Student: What surface does this 87-residue minibinder cover on its target, cytokinin riboside 5'-monophosphate phosphoribohydrolase from Actinomycetes?

The target sequence is: MRFTSEFDTDVEKMTADQVMSARDIQRLEFIREEFRQGFELLSDLGPAVCVFGSARIKPDSSEYEDGRALGLLLASKGYAVITGGGPGAMEAANRGAYEAGGTSIGIGIELPHEQGINPYVNVGMQCHYFFTRKTMFMRYSDGLIVLPGGMGTLDELFEALTLVQTHKTAGRAIVLFGSQYWSGLIDWLRHTVASSGKIRTEDIDQLVITDDIDYAVRVATREDEKK

The starting binder is: GRDFRRILYRLVPGERKRRYLEELLEEFGDEFSPDLLRELVRRASEKYDELVRSFGEELVERAFRDMAERFRGDMERFASFLRRLLR

Tutor: It covers a helical face bearing the target's Ala69, Leu72, Leu73 and Ser76, plus the stretch from Tyr98 to Gly102. Charged target residues, including Arg68, Lys77, Glu99 and Asp214, border the patch. All structures and outcomes here are predicted from models of the complex, not measured.

Student: The binder's Phe81, in helix 5, rests against the target's Gly101. What does Phe81Tyr do?

Tutor: The mutant ranks lower than the parent, meaning the best design so far. It has no reliable docking arrangement, so I can only suggest that the added hydroxyl is poorly accommodated.

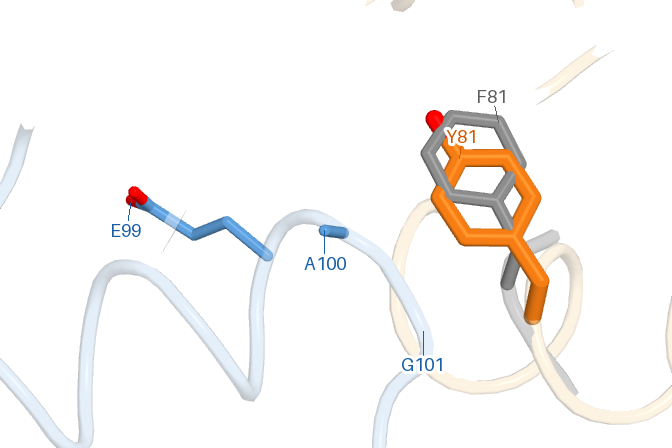
Phe81Tyr near target Glu99, Ala100 and Gly101, with the old side chain gray, the new one orange and target residues blue. Each close-up shows one of several predicted models, with close polar atoms joined by dashes; some don't hold up in repeat predictions, and the text doesn't count them.

Student: Ala63, in binder helix 4, touches the target's Leu72. What about Ala63Gly?

Tutor: It is expected to hurt badly. The binder's placement becomes uncertain, plausibly because glycine removes a packing methyl group and loosens the helix.

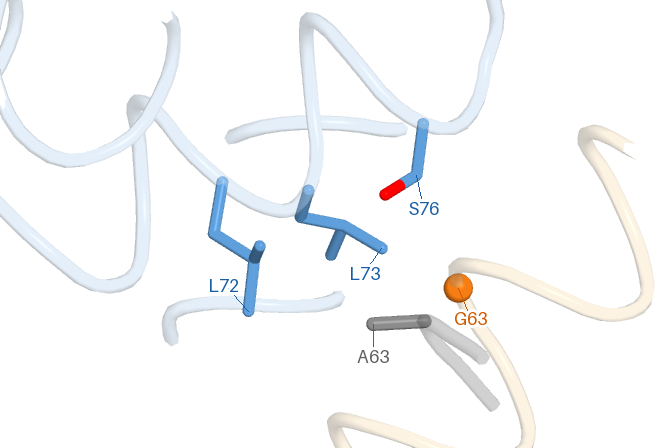
Ala63Gly beside target Leu72, Leu73 and Ser76.

Student: And Ala63Trp, at that same contact with Leu72?

Tutor: The predicted effect is negative, again without a dependable pose. Together, these mutants suggest a snug space that suits a methyl group but not a bulky ring.

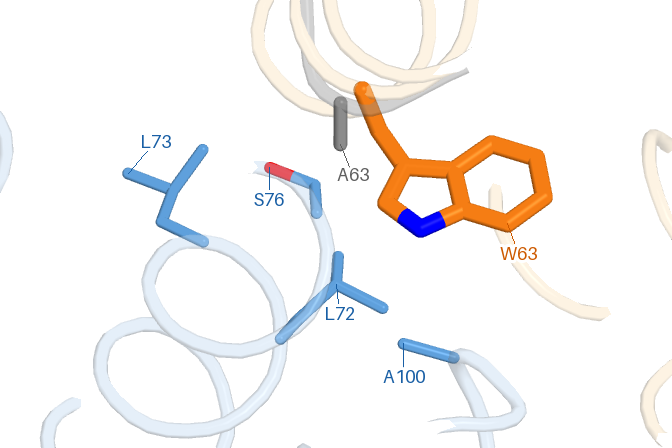
Ala63Trp with target Leu72, Leu73, Ser76 and Ala100.

Student: Asp66, in helix 4, lies against the target's Ser76 and forms a salt bridge with its Lys77. How does Asp66Asn fare?

Tutor: The modelled interface improves greatly, and this becomes the parent. Asn66 gives up the salt bridge but hydrogen-bonds to Ser76. A neutral amide probably costs less to shield from water than a carboxylate.

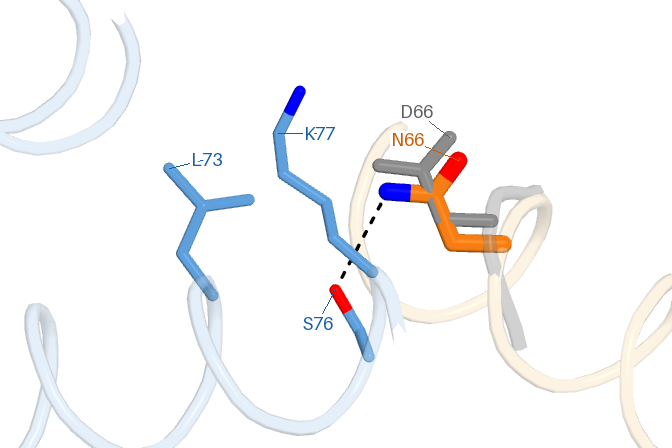
Asp66Asn facing target Leu73, Ser76 and Lys77.

Student: One turn away, the binder's Arg62 pairs with the target's Asp214. What happens with Arg62Lys?

Tutor: It is expected to enhance affinity and is carried forward. Lys62 keeps the salt bridge and adds packing against the target's Leu73, so its slimmer chain may fit better.

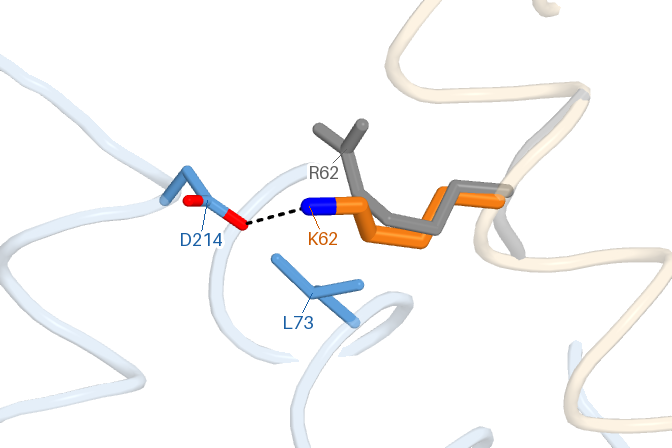
Arg62Lys near target Leu73 and Asp214.

Student: Arg70, also in helix 4, hydrogen-bonds to the target backbone at Ala75 and Ala100. What about Arg70His?

Tutor: This ranks far lower. His70 lies against the target's Gly78, probably too short to make those bonds. Elsewhere, binder Ser54 and Leu59 gain contacts, but Lys47 and Glu50 lose their salt bridges to the target's Glu99 and Arg68.

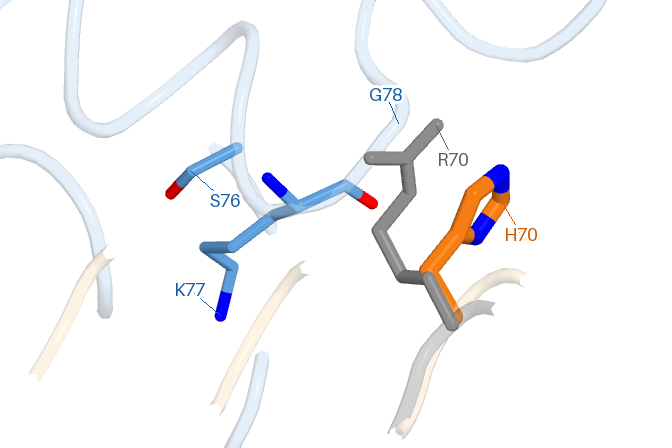
Arg70His beside target Ser76, Lys77 and Gly78.

Student: Its neighbor Phe71 only grazes the target's Ala100. What does Phe71Tyr do?

Tutor: The modelled interface deteriorates sharply. Tyr71 gains a hydrogen bond to the Ala100 backbone, while binder Arg84 switches a backbone bond from the target's Tyr98 to Gly101. These contacts don't explain so large a loss.

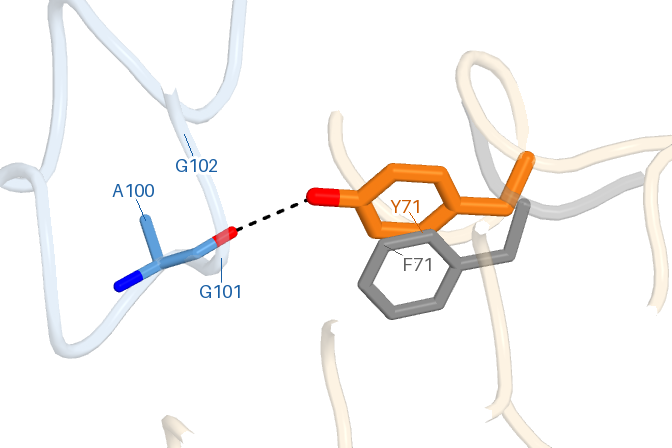
Phe71Tyr with target Ala100, Gly101 and Gly102.

Student: Met67, in helix 4, nestles against the target's Ser76 and Ala100. How about Met67Ala?

Tutor: It is expected to reduce affinity greatly. No convincing binding arrangement emerges, perhaps because alanine cannot fill the space between those two target segments.

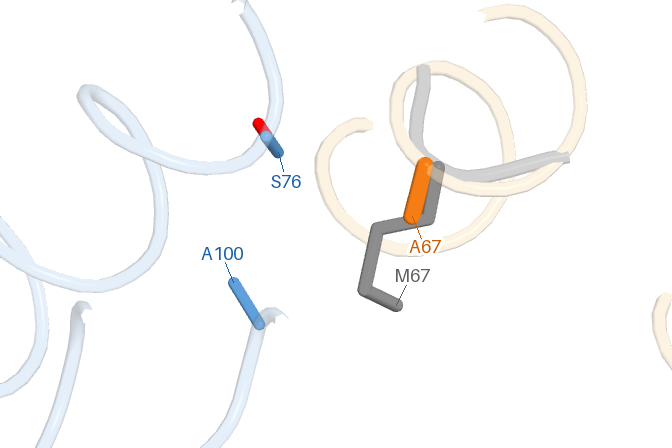
Met67Ala near target Ser76 and Ala100.

Student: Consider Phe55Ile + Ala63Met + Phe71Lys + Arg84Lys. Phe55, in helix 3, covers the target's Glu65, Arg68, Ala69 and Leu72. Ala63 meets Leu72, Phe71 brushes Ala100, and Arg84, in helix 5, bonds to the target backbone at Tyr98 and Gly102.

Tutor: The predicted effect is strongly negative, with no trustworthy pose. Losing the broad ring at 55 or crowding position 63 could contribute, but the substitutions cannot be separated.

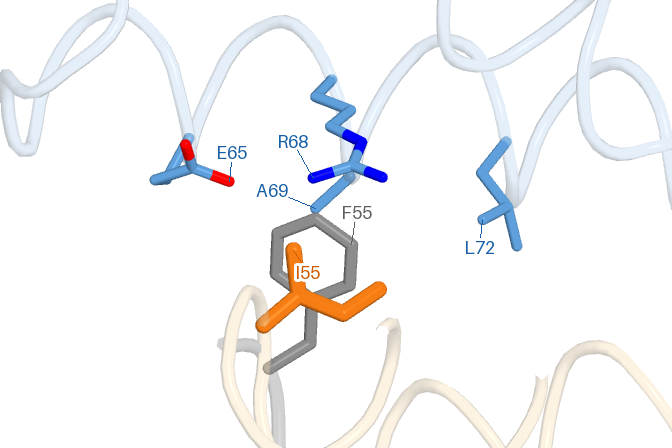
Phe55Ile against target Glu65, Arg68, Ala69 and Leu72.

Student: What of Phe28Tyr + Leu36Glu + Lys62Arg + Met75Pro? Only Lys62 steadily touches the target, at Leu73 and Asp214.

Tutor: That mutant ranks far lower. Arg62 retains both contacts, though binder Arg84 loses its bond to Tyr98. Proline in helix 5 or a new charge in helix 3 might destabilize the binder itself.

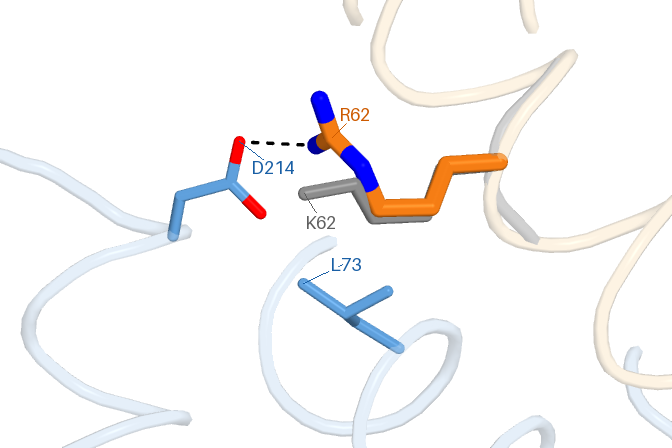
Lys62Arg beside target Leu73 and Asp214.

Student: Leu85, in helix 5, has no consistent target contact. What does Leu85Phe bring?

Tutor: It is expected to hurt. Phe85 merely skims the target's Glu99, and Arg84 trades its backbone bond with Tyr98 for one with Gly101. The ring may gain too little packing to justify its bulk here.

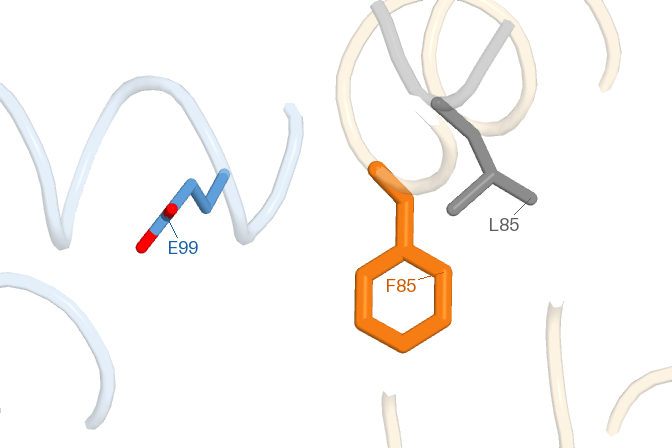
Leu85Phe near target Glu99.

Student: And Glu31Ser, in a binder loop with no lasting target contact?

Tutor: The ranking is essentially unchanged, and the parent stays. Serine makes no steady contact either, which probably explains the tolerance.

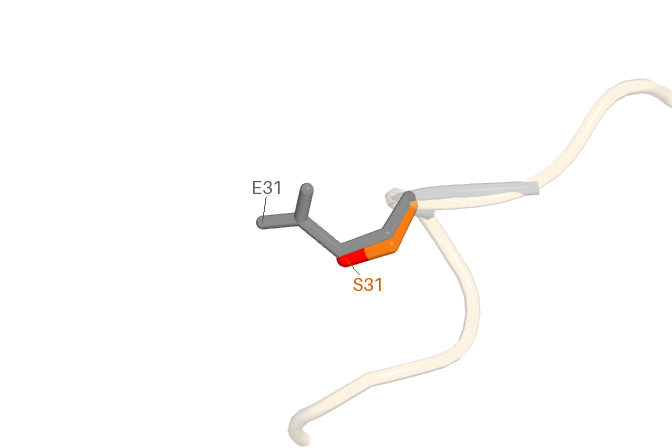
Glu31Ser, with no target residue close enough to draw.

Student: How about Tyr9Arg + Arg70His + Ala79Arg + Leu85Phe? Arg70 holds the target backbone at Ala75 and Ala100, while the others, in helices 1 and 5, lack steady target contacts.

Tutor: The modelled interface improves, and all four enter the parent. His70 lies against the target's Lys77 and Gly78, and Phe85 against its Ala100 and Gly101. Binder Lys47 and Glu50 lose their salt bridges, but Lys47 escapes the like charge of Arg68 and bonds to the Glu99 backbone. Binder Ser54 bonds to Arg68, and Leu59 reaches Ala69.

Arg70His and Leu85Phe each rank lower alone, so they may support each other or depend on the new arginines. No single substitution earns the credit.

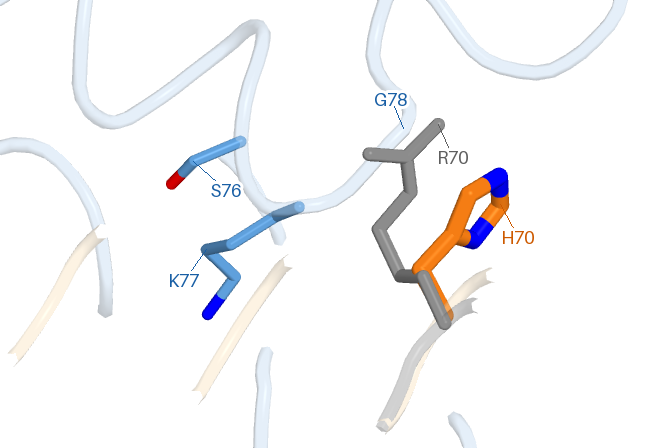
Arg70His in the combined mutant, with target Ser76, Lys77 and Gly78.

Student: Phe4, in helix 1, makes no regular contact with the target. What follows from Phe4Glu?

Tutor: The predicted effect is strongly negative. Glu4 makes none either, so contacts offer no explanation. The ring may support the binder's own fold.

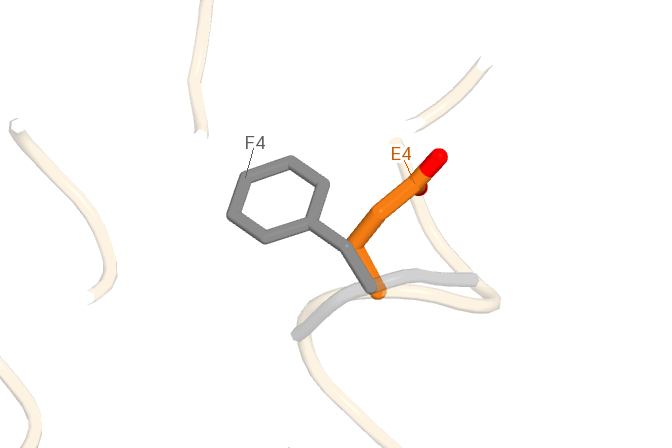
Phe4Glu, with no target residue within drawing range.

Student: Ala44, in helix 3, likewise lacks a steady target partner. What about Ala44Leu?

Tutor: It is expected to help and is kept. Leu44 also stays off the target, so better packing within the binder is only a guess.

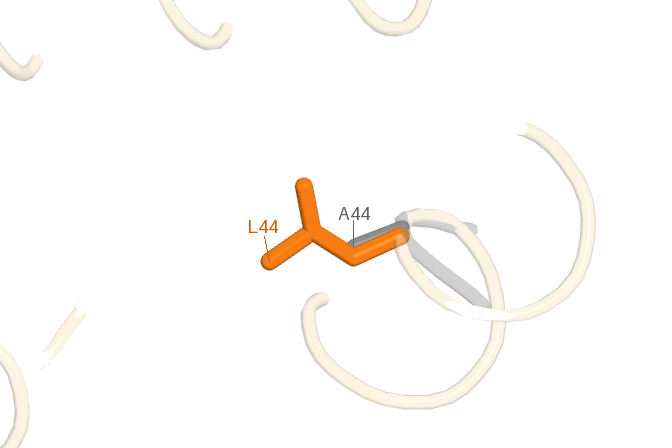
Ala44Leu, with no target residue near enough to show.

Student: Lys47, in that helix, now bonds to the backbone of the target's Glu99. How does Lys47Phe do?

Tutor: It is expected to reduce affinity substantially. Phe47 leans on Glu99, but its ring cannot donate that hydrogen bond. Binder Glu50 replaces Ser54 as the partner of Arg68, and Leu59 leaves the target's Ala69 and Leu72 for Ile213, suggesting an unfavorable shift across the interface.

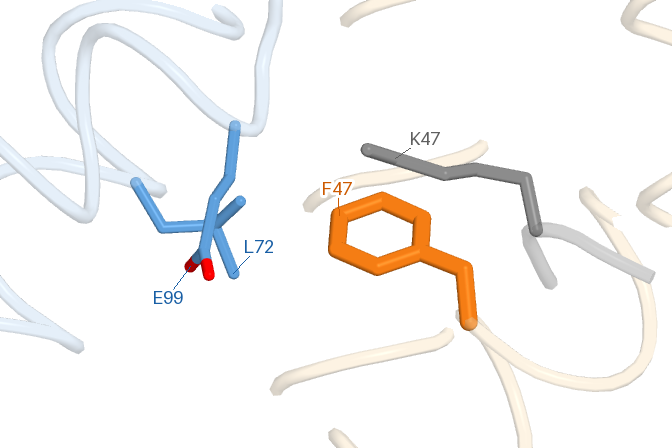
Lys47Phe near target Leu72 and Glu99.

Student: Binder Arg84 now touches the target's Gly101 and bonds to its backbone. What does Arg84Glu do?

Tutor: The predicted effect is about neutral, so the parent is retained. Glu84 keeps the packing without the hydrogen bond, which apparently contributes little here.

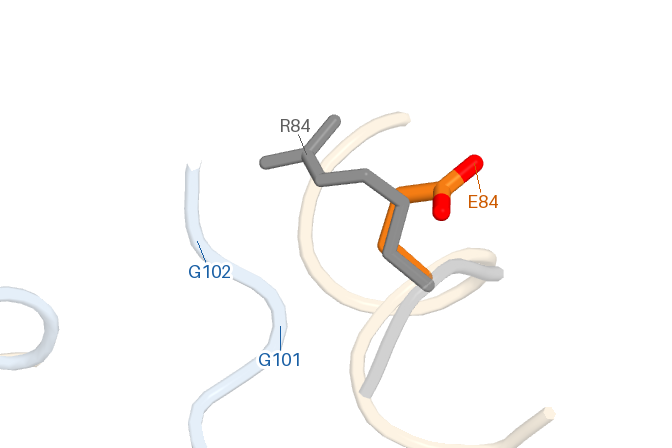
Arg84Glu beside target Gly101 and Gly102.

Student: And Leu59Tyr + Lys62Arg + Phe81Tyr + Arg84His? Leu59, in helix 4, covers the target's Ala69, Leu72 and Leu73. Lys62 meets Leu73 and Asp214, Phe81 brushes Ala100 and Gly101, and Arg84 bonds to Gly101.

Tutor: The modelled interface deteriorates severely, leaving no reliable placement. Tyrosine may crowd the hydrophobic patch at binder position 59, and Phe81Tyr alone ranks lower in the starting design, but the blame cannot be divided.

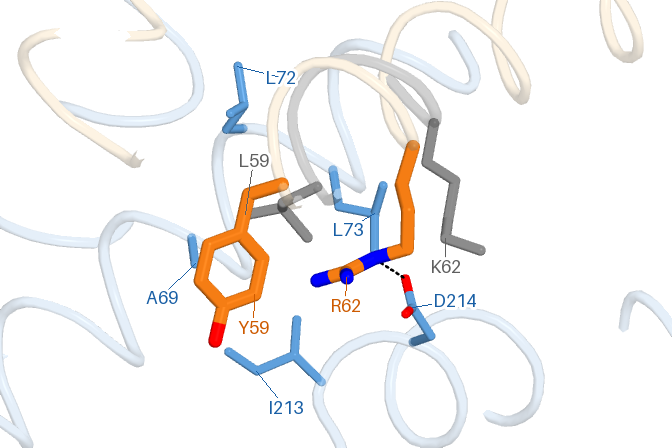
Leu59Tyr + Lys62Arg with target Ala69, Leu72, Leu73, Ile213 and Asp214.

Student: Which design comes out best overall?

Tutor: The one carrying Tyr9Arg + Ala44Leu + Arg62Lys + Asp66Asn + Arg70His + Ala79Arg + Leu85Phe. It ranks far higher than the start, and its interface is confidently predicted.

Its sequence is: GRDFRRILRRLVPGERKRRYLEELLEEFGDEFSPDLLRELVRRLSEKYDELVRSFGEELVEKAFRNMAEHFRGDMERFRSFLRRFLR

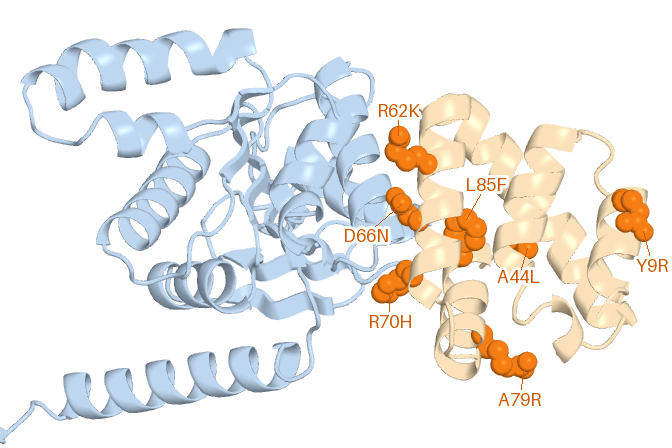
The whole final complex, with the target pale blue, the binder pale orange and side chains that differ from the start as orange spheres.

Student: So what does this target want from a binder?

Tutor: The predictions favor a closely fitted hydrophobic center: binder Phe55 and Leu59 over the target's Ala69 and Leu72, a small alanine at 63, and a long methionine at 67 spanning the target's Ser76 and Ala100. Positions 55 and 59 change only in combinations, so their preferences are less certain.

Around that center, they favor a neutral amide at 66 for the target's Ser76, lysine at 62 for Leu73 and Asp214, and lysine over phenylalanine at 47 for the Glu99 backbone. Binder His70 and Phe85 are favored only in combination, alongside Arg9 and Arg79. Leucine is preferred at 44, while 84 tolerates a reversed charge.

They disfavor glycine or tryptophan at binder position 63, trimming Met67, adding hydroxyls to Phe71 or Phe81, and replacing Phe4 with an acid, even though it lies outside the interface.